Engineer: An arginine stands out in a loop crowded with aspartates at this site, on a phosphopantetheine-binding protein from Xanthomonadaceae. The binder is an antibody Fv, numbered sequentially along each chain.

The target is MSEDIGTIINSFIANYAGVPAESLADPDVRLDSLNIDSLGVVELLFDIEEKYAVHIDDPLQLKDLTLQELHAMVAELIERKAAEIPPAETIASAVSAGTAPAQV

The starting Fv is VH: QVQLQQPGSELVRPGASVKLSCKASGYTVTSLKMHWVKQRPGQGLEWIGNIWSKYNIINYNEKFKRKATLTVDTSSNTAYMELSSLTSEDSAVYFCTVDDDKYWGQGTSVTVSS VL: DVVMTQTPLSLPVSLGDQASISCRSSQSLLSSDGNSFLHWYLQKPGQSPKLLIYKASNRLSGVPDRFSGSGSGTDFTLKISRVEAEDLGVYFCSQDLKRKLTFGGGTKLEIK

Backbone model:
Amino acid sequence: MSEDIGTIINSFIANYAGVPAESLADPDVRLDSLNIDSLGVVELLFDIEEKYAVHIDDPLQLKDLTLQELHAMVAELIERKAAEIPPAETIASAVSAGTAPAQV
Amino acid sequence: QVQLQQPGSELVRPGASVKLSCKASGYTVTSLKMHWVKQRPGQGLEWIGNIWSKYNIINYNEKFKRKATLTVDTSSNTAYMELSSLTSEDSAVYFCTVDDDKYWGQGTSVTVSS
Amino acid sequence: DVVMTQTPLSLPVSLGDQASISCRSSQSLLSSDGNSFLHWYLQKPGQSPKLLIYKASNRLSGVPDRFSGSGSGTDFTLKISRVEAEDLGVYFCSQDLKRKLTFGGGTKLEIK
């Protein structure tokens, strides 16, 4: 978990889209603008769920997220999961990430 | 089936704030990404930002980041946009839209006047 | 930002004429899946914008077949084969390839 979540997620995306990682440098690119069919999107999101032991509701509804939004959503899910175990450092996980739109 | 209900007009004073509503019906307001769009008279359309509250996703156009605040009230199935420190530049029609801009509210005409 | 430039700004026509509206983007809107993320809207006076054409050339259900969209990448065209009175209003193109939505300045279709 010390590795950049966005880098790991983009490696999954690059694999399923059949594109070089360099083409994913723009965080504002939409997931549904990539060459991944609906099955590939579901499998991509299942791989993310398995990697981080999180649950993603309604995976087909997430295809219009940007790469940055997908990264932020996964980071949020990981932090929510960590908060179910109340360690001394949960204060850091309770802070809304400044780059993640976790506040609504 | 999907409908977005906005009030027709709001008259507000300079320097005040206004909270514009967008009431959703035919779907749960948290379940779709909602965009807010500004249109000044005789002008084009400007994107203000979006909110997808199911995933705690909120994005703002940098131009509006200090002007607009997007929220959702799940109990009333209503989205809100608050505009602060109003000036005459804020007089415009404001639309909410969902489902890849397929469904639009009818727009709220905000007039900033003494 | 992706800048969307529409021409003409005003398009006077007679009923039954063909109309053609151009939209150009400052960056390619072509995605790796082969779609261009360019959309066309009509806004009639006093109304909200209504989607006509999505992803450059796909007519939304219920839109008359006299409307057609074409183009790819950076150059796009909306055509109306026989203008009817209900087609009058302001036409906008938009892009949503990126998070920040941007719109063309509009083309007013009006009677000569």

Analyst: That is target Arg30, on a largely acidic surface. Every structure and binding outcome here is computed, and none is measured.

Engineer: Heavy-chain Lys33 contacts target Asp64 and Glu69. Light-chain Ser32 hydrogen-bonds to target Ser33 and Asn35, while light-chain Asp33 only grazes that loop. Rate heavy-chain K33R with light-chain S32G+D33L: helps, hurts, or neutral?

Analyst: It helps, by prediction, and this mutant becomes the parent sequence. The pose shifts. The arginine keeps the lysine's contacts, the glycine retains a backbone bond to target Ser33, and the leucine rests against target Asn35. Shedding negative charge near an acidic loop may contribute, but no swap is isolated.

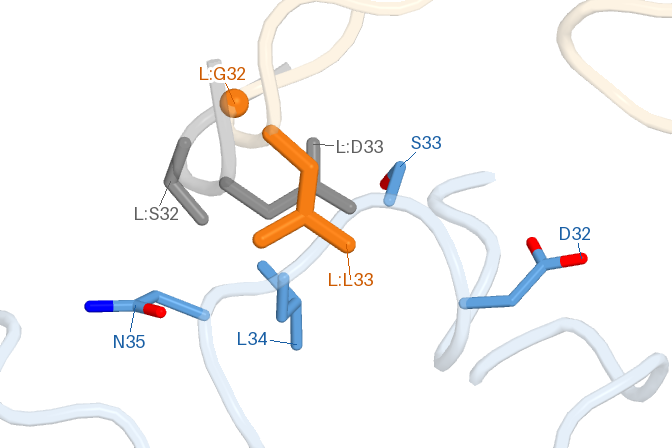
Light-chain S32G+D33L beside target Asp32 through Asn35, with old side chains gray, new ones orange and target residues blue. Each close-up shows one of several predicted models, with close polar atoms joined by dashes; the discussion ignores those that don't recur across predictions.

Engineer: Heavy-chain Trp52 lies against target Gln61 and Leu65, and light-chain Leu97 brushes target Arg30. Can I order heavy-chain W52S with light-chain L97Y without worrying about losing binding?

Analyst: No, predicted binding drops. In a shifted pose, the serine hydrogen-bonds to target Glu69 and the tyrosine meets target Ser33. Those contacts probably cannot replace a broad aromatic surface.

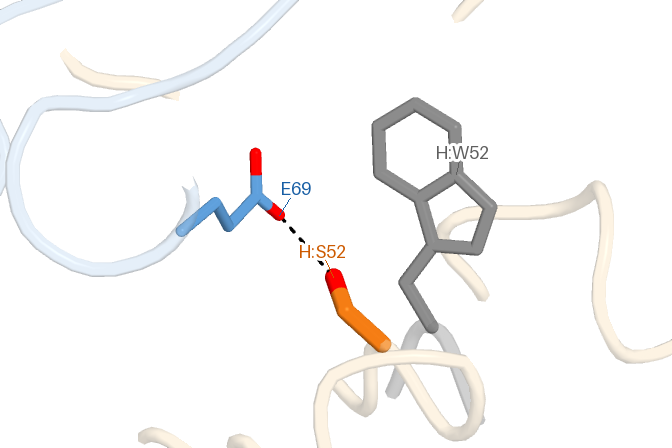
Heavy-chain W52S near target Glu69, with the old binder overlaid on the new pose.

Engineer: Heavy-chain Ser31 hardly reaches target Gln61, and light-chain Phe37 covers target Arg30 and Ser33. Does binding get worse or better with heavy-chain S31H and light-chain F37Q?

Analyst: Much worse, most likely, as the prediction finds no reliable pose. Glutamine may be a poor substitute for a flat ring against arginine, though the histidine could also be responsible.

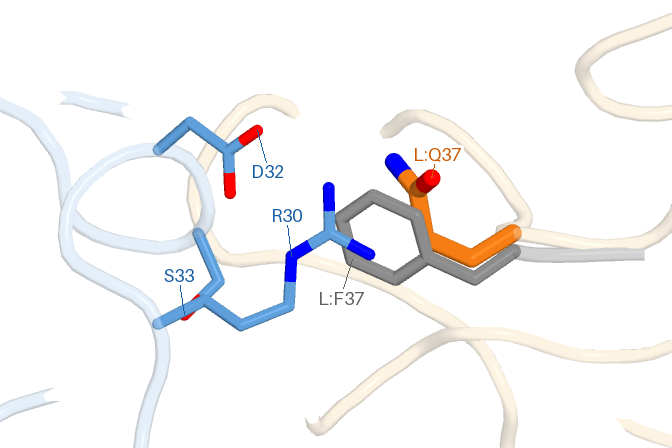
Light-chain F37Q overlaid on the earlier pose, near target Arg30, Asp32 and Ser33.

Engineer: Heavy-chain Asn56 skims target Glu76, and heavy-chain Ile57 leans on target Glu69. Is N56H+I57L predicted to strengthen or weaken binding?

Analyst: It is predicted to strengthen it greatly, making this the parent sequence. The histidine lies against target Glu76 and hydrogen-bonds to it, while the leucine stays on Glu69. As the pose shifts, heavy-chain Arg33 and Lys54 gain salt bridges to target Asp64 and Asp58, and heavy-chain Trp52 reaches target Leu62. The benefit plausibly comes from this whole loop seating better.

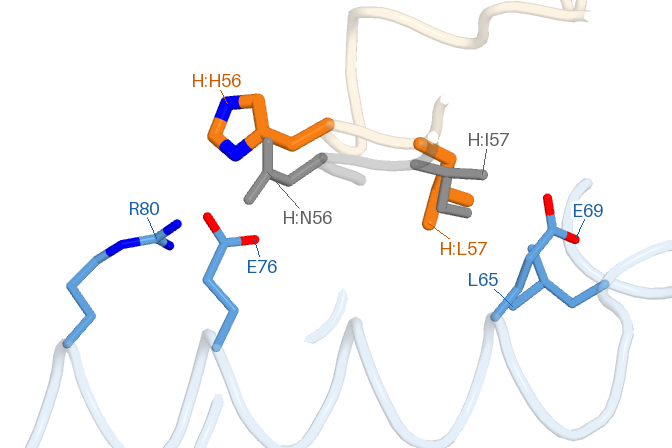
Heavy-chain N56H+I57L with target Leu65, Glu69, Glu76 and Arg80.

Engineer: Heavy-chain Lys54 has that bridge to target Asp58, and heavy-chain Asn59 hydrogen-bonds to target Glu69. Explain briefly how K54L+N59F changes binding.

Analyst: It sharply erodes predicted binding. The leucine only grazes target Gln61, the phenylalanine lies on target Gln68 and Glu69, and several light-chain contacts disappear. Two carboxylates lose polar partners, which is the likely cost.

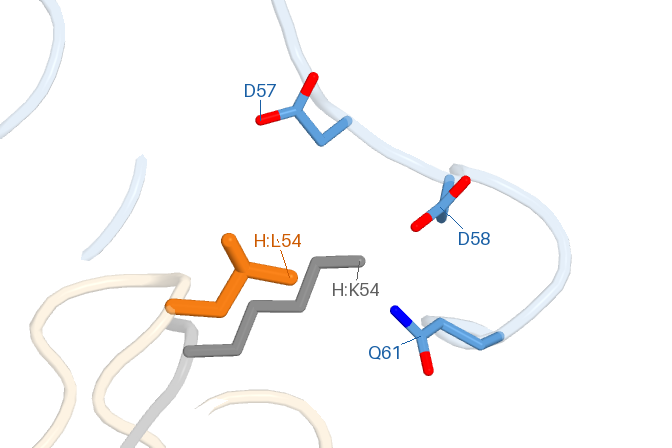
Heavy-chain K54L near target Asp57, Asp58 and Gln61.

Engineer: Heavy-chain Trp52 now covers target Gln61, Leu62 and Leu65, while light-chain Ser31 and Leu97 touch target Ser33. Would heavy-chain W52V with light-chain S31N+L97Y count as affinity-maturing?

Analyst: No, predicted affinity falls steeply. The asparagine and tyrosine add hydrogen bonds to the target backbone at Asp32 and Ser33, but the valine makes no lasting contact. Uncovering the target leucines is a plausible cause, although both tryptophan replacements so far come with L97Y.

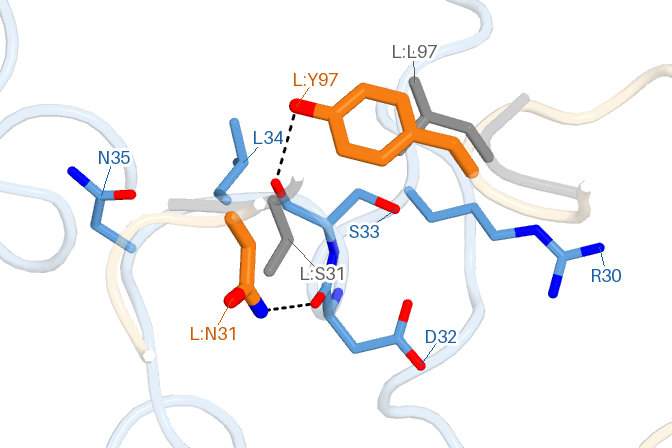
Light-chain S31N+L97Y beside target Arg30 and Asp32 through Asn35.

Engineer: Heavy-chain Lys54 pairs with target Asp58, and light-chain Asp96 with target Arg30. How do you rate heavy-chain K54Y with light-chain D96M?

Analyst: It hurts badly in the prediction, leaving no trustworthy pose. Both swaps remove a salt-bridging charge, and their effects cannot be separated.

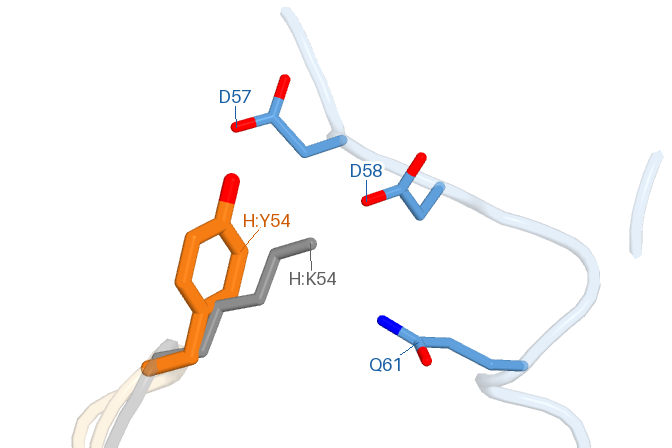
Heavy-chain K54Y overlaid on the earlier pose, near target Asp57, Asp58 and Gln61.

Engineer: Heavy-chain Arg33 bridges target Asp64 and Glu69, and light-chain Gly32 bonds backbone to backbone with target Ser33. Is heavy-chain R33Q with light-chain G32S safe to order?

Analyst: No, binding is expected to drop heavily, and no dependable pose emerges. The starting Fv docks with that serine, so I suspect the glutamine, which offers no charge to either acid.

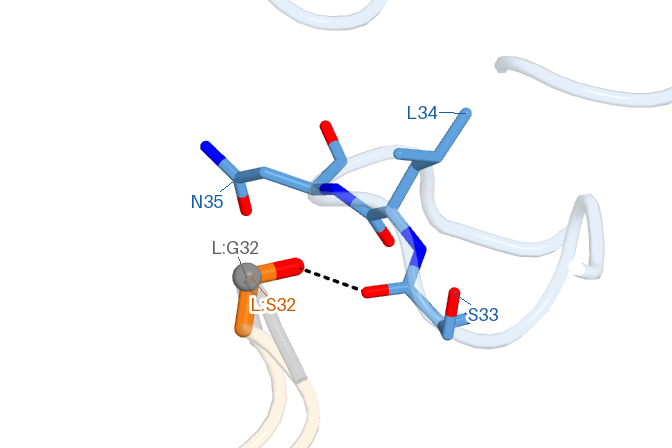
Light-chain G32S beside target Ser33, Leu34 and Asn35.

Engineer: Take those same two positions, plus light-chain Asp96 on target Arg30. Is binding worse or better with heavy-chain R33K and light-chain G32F+D96E?

Analyst: Far worse, most likely, with no convincing pose predicted. Lysine works in the starting pose, so suspicion leans toward the phenylalanine crowding the target loop or the longer glutamate misplacing its charge.

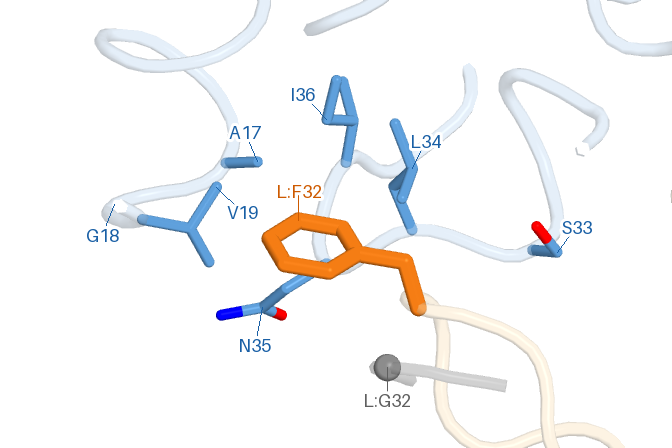
Light-chain G32F overlaid on the earlier pose, near target Ala17 through Val19 and Ser33 through Ile36.

Engineer: Light-chain Leu97 touches target Ser33, and light-chain Arg99 holds target Asp28 by a salt bridge and a backbone bond. Should L97I+R99I strengthen or weaken binding?

Analyst: Neither; predicted binding stays about the same, and the parent sequence stands. Light-chain Ile97 still touches target Ser33. Light-chain Ile99 keeps the backbone bond and nestles against target Asp28 and Thr66, suggesting the salt bridge is dispensable.

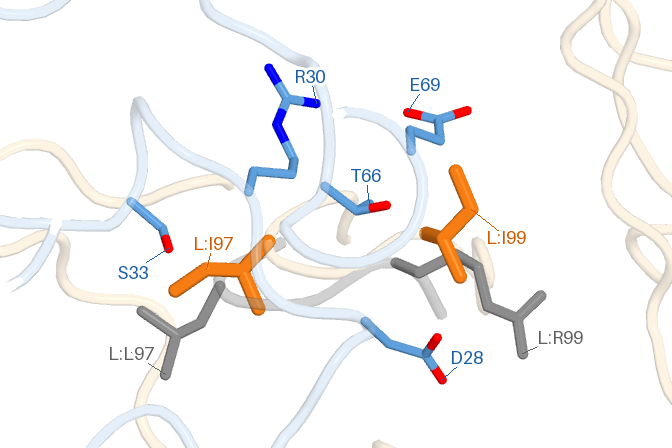
Light-chain L97I+R99I with target Asp28, Arg30, Ser33, Thr66 and Glu69.

Engineer: Light-chain Gly32 and Leu97 both meet target Ser33. What does G32E+L97F do to binding?

Analyst: It leaves predicted binding about as is, so neither swap is kept. The phenylalanine stays on target Ser33. The glutamate preserves the backbone bond and lies along target Ser33 through Asn35, but light-chain Leu33 loses target Ile36 and Asp37. The gains and losses may cancel.

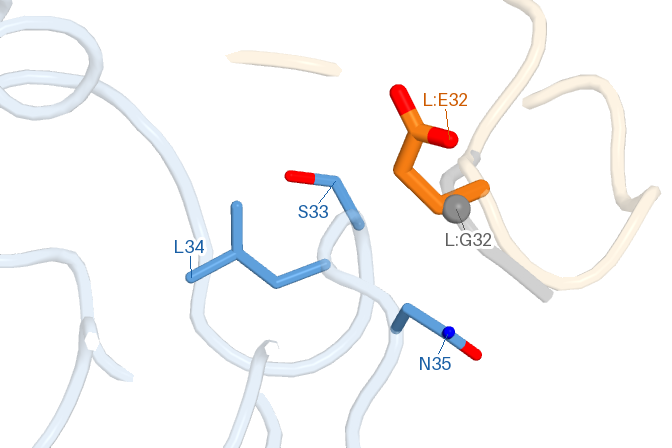
Light-chain G32E beside target Ser33, Leu34 and Asn35.

Engineer: Light-chain Leu33 sits on target Asn35, Ile36 and Asp37, and light-chain Phe37 on target Arg30 and Asp32. Would L33F+F37W mature affinity?

Analyst: No, it erodes predicted affinity. Both larger side chains touch the same residues as before, so the contacts do not explain the decline.

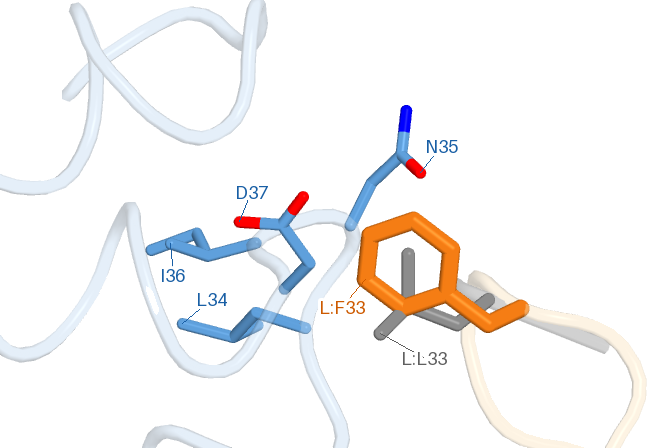
Light-chain L33F beside target Leu34 through Asp37.

Engineer: Heavy-chain Trp52 spans target Gln61, Leu62 and Leu65, and light-chain Gly32 bonds to target Ser33. Does heavy-chain W52F with light-chain G32S help, hurt, or do neither?

Analyst: It hurts, by prediction. The serine hydrogen-bonds to the backbone of target Ser33. The phenylalanine touches target Asp64 and Leu65 but misses Gln61 and Leu62, and heavy-chain Tyr55 loses two hydrogen bonds. A single ring may be too small for this patch.

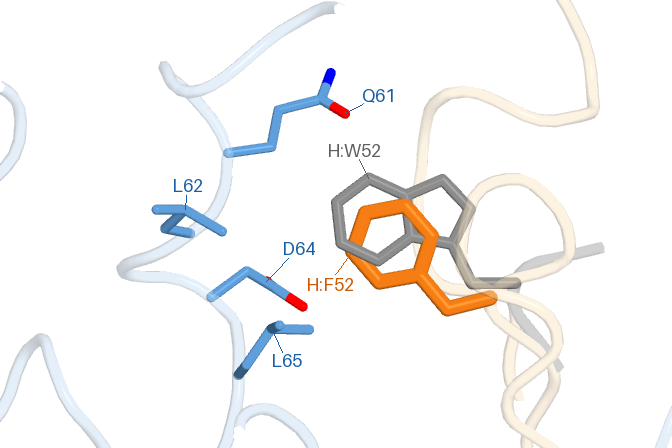
Heavy-chain W52F with target Gln61, Leu62, Asp64 and Leu65.

Engineer: Heavy-chain Tyr55 hydrogen-bonds to target Gln61 and the Asp57 backbone, and rests on target Leu62. Heavy-chain Leu57 touches target Glu69. Can I order Y55P+L57I without losing binding?

Analyst: No, expect a large drop, since the prediction cannot settle on a pose. Earlier designs dock with that isoleucine, which points toward proline removing the ring and hydroxyl and perhaps bending the loop.

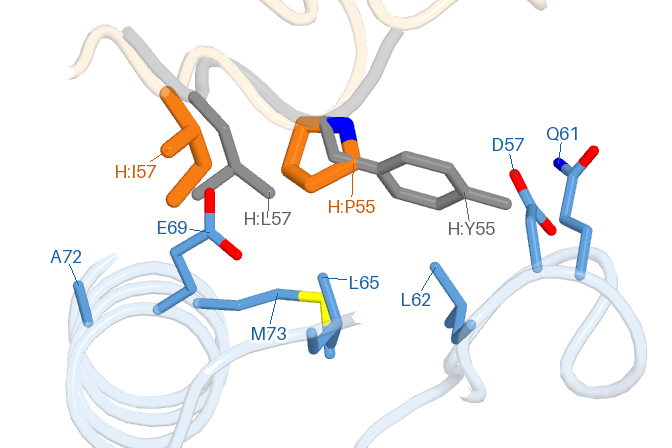
Heavy-chain Y55P+L57I overlaid on the earlier pose, near target Asp57, Gln61, Leu62, Glu69 and Met73.

Engineer: Neither heavy-chain Thr28 nor light-chain Leu101 touches the target consistently. Does binding get worse or better with heavy-chain T28D and light-chain L101R?

Analyst: Better, the prediction suggests, and this becomes the parent sequence. Neither new residue makes steady contact either. Light-chain Lys98 picks up target Val29 and light-chain Leu97 slips off target Ser33, but the contacts leave the gain unexplained.

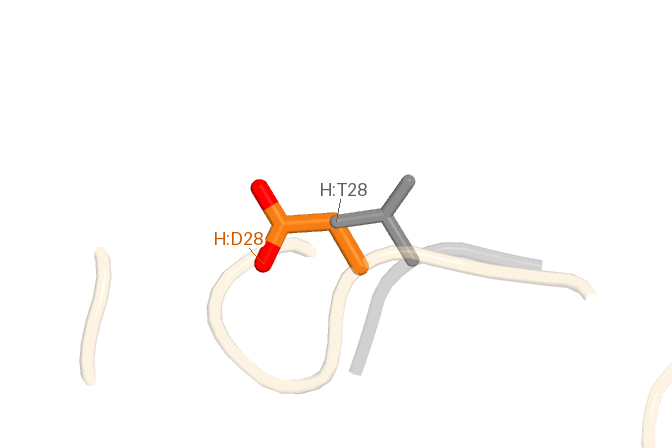
Heavy-chain T28D, with no target residue close enough to draw.

Engineer: Light-chain Ser31 touches target Ser33, light-chain Asp96 pairs with target Arg30, and light-chain Leu97 brushes both. Is S31N+D96N+L97I predicted to strengthen or weaken binding?

Analyst: Neither; predicted binding is roughly unchanged, and the parent sequence stays. Light-chain Asn96 loses the salt bridge but keeps a backbone hydrogen bond to target Arg30. Light-chain Asn31 bonds to the target Asp32 backbone and the isoleucine meets target Ser33, while a few neighboring contacts lapse. That salt bridge looks expendable, at least in this combination.

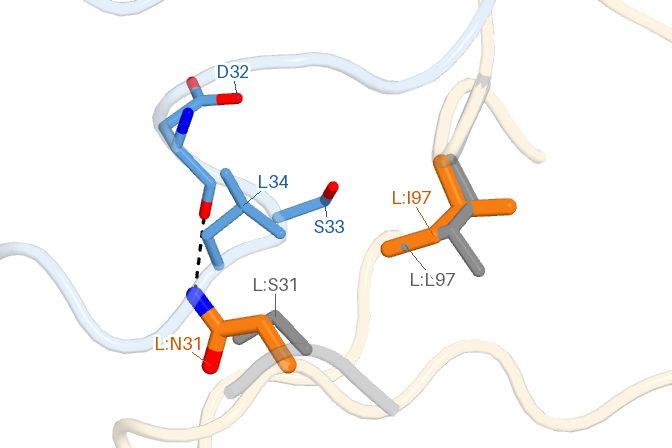
Light-chain S31N+L97I beside target Asp32, Ser33 and Leu34.

Engineer: Heavy-chain Tyr55 bonds to target Asp57 and Gln61 and covers Leu62 and Met73. Light-chain Phe37 covers target Arg30, Asp32 and Ser33. How does heavy-chain Y55A with light-chain F37L change binding?

Analyst: It erodes predicted binding severely. The alanine only grazes target Glu76, the leucine keeps just target Ser33, and heavy-chain Trp52 loses target Leu62. Removing a ring from each chain probably strips too much contact surface.

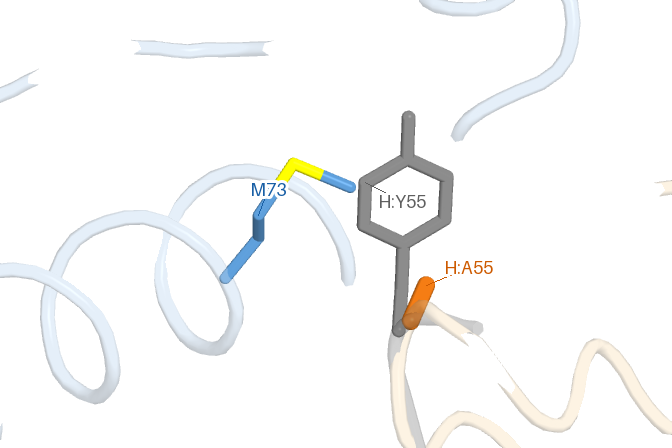
Heavy-chain Y55A near target Met73, with the old binder overlaid on the new pose.

Engineer: Which design comes out best overall?

Analyst: The one carrying heavy-chain T28D+K33R+N56H+I57L and light-chain S32G+D33L+L101R. It has a confidently modelled interface and is predicted to bind far better than the starting Fv.

Its sequence is VH: QVQLQQPGSELVRPGASVKLSCKASGYDVTSLRMHWVKQRPGQGLEWIGNIWSKYHLINYNEKFKRKATLTVDTSSNTAYMELSSLTSEDSAVYFCTVDDDKYWGQGTSVTVSS VL: DVVMTQTPLSLPVSLGDQASISCRSSQSLLSGLGNSFLHWYLQKPGQSPKLLIYKASNRLSGVPDRFSGSGSGTDFTLKISRVEAEDLGVYFCSQDLKRKRTFGGGTKLEIK

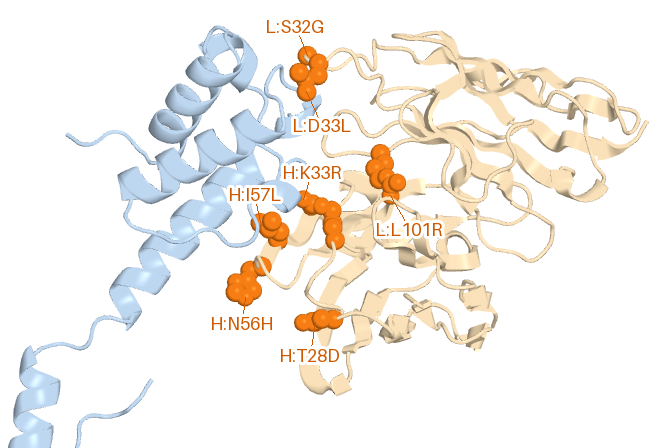
The final complex, target pale blue and binder pale orange, with side chains that differ from the start as orange spheres.

Engineer: What does this target want from a binder?

Analyst: The predictions favor aromatic cover ringed by partners for its acids, though every inference rests on combined swaps. On the heavy chain, they favor Trp52 and Tyr55 over target Gln61, Leu62, Leu65 and Met73. Around those, they favor positive charge at heavy-chain 33 for target Asp64 and Glu69 and at 54 for target Asp58. Heavy-chain His56 and Asn59 supply hydrogen bonds to target Glu76 and Glu69, with heavy-chain Leu57 alongside.

On the light chain, they favor Phe37 against target Arg30, and Gly32 and Leu33 along the target loop from Ser33 to Asp37. Light-chain 96 accepts aspartate or asparagine, and light-chain 97 and 99 tolerate hydrophobic replacements such as isoleucine. The predictions argue against shrinking the three key aromatics, neutralizing heavy-chain 33 or 54, or enlarging light-chain 33 and 37 together.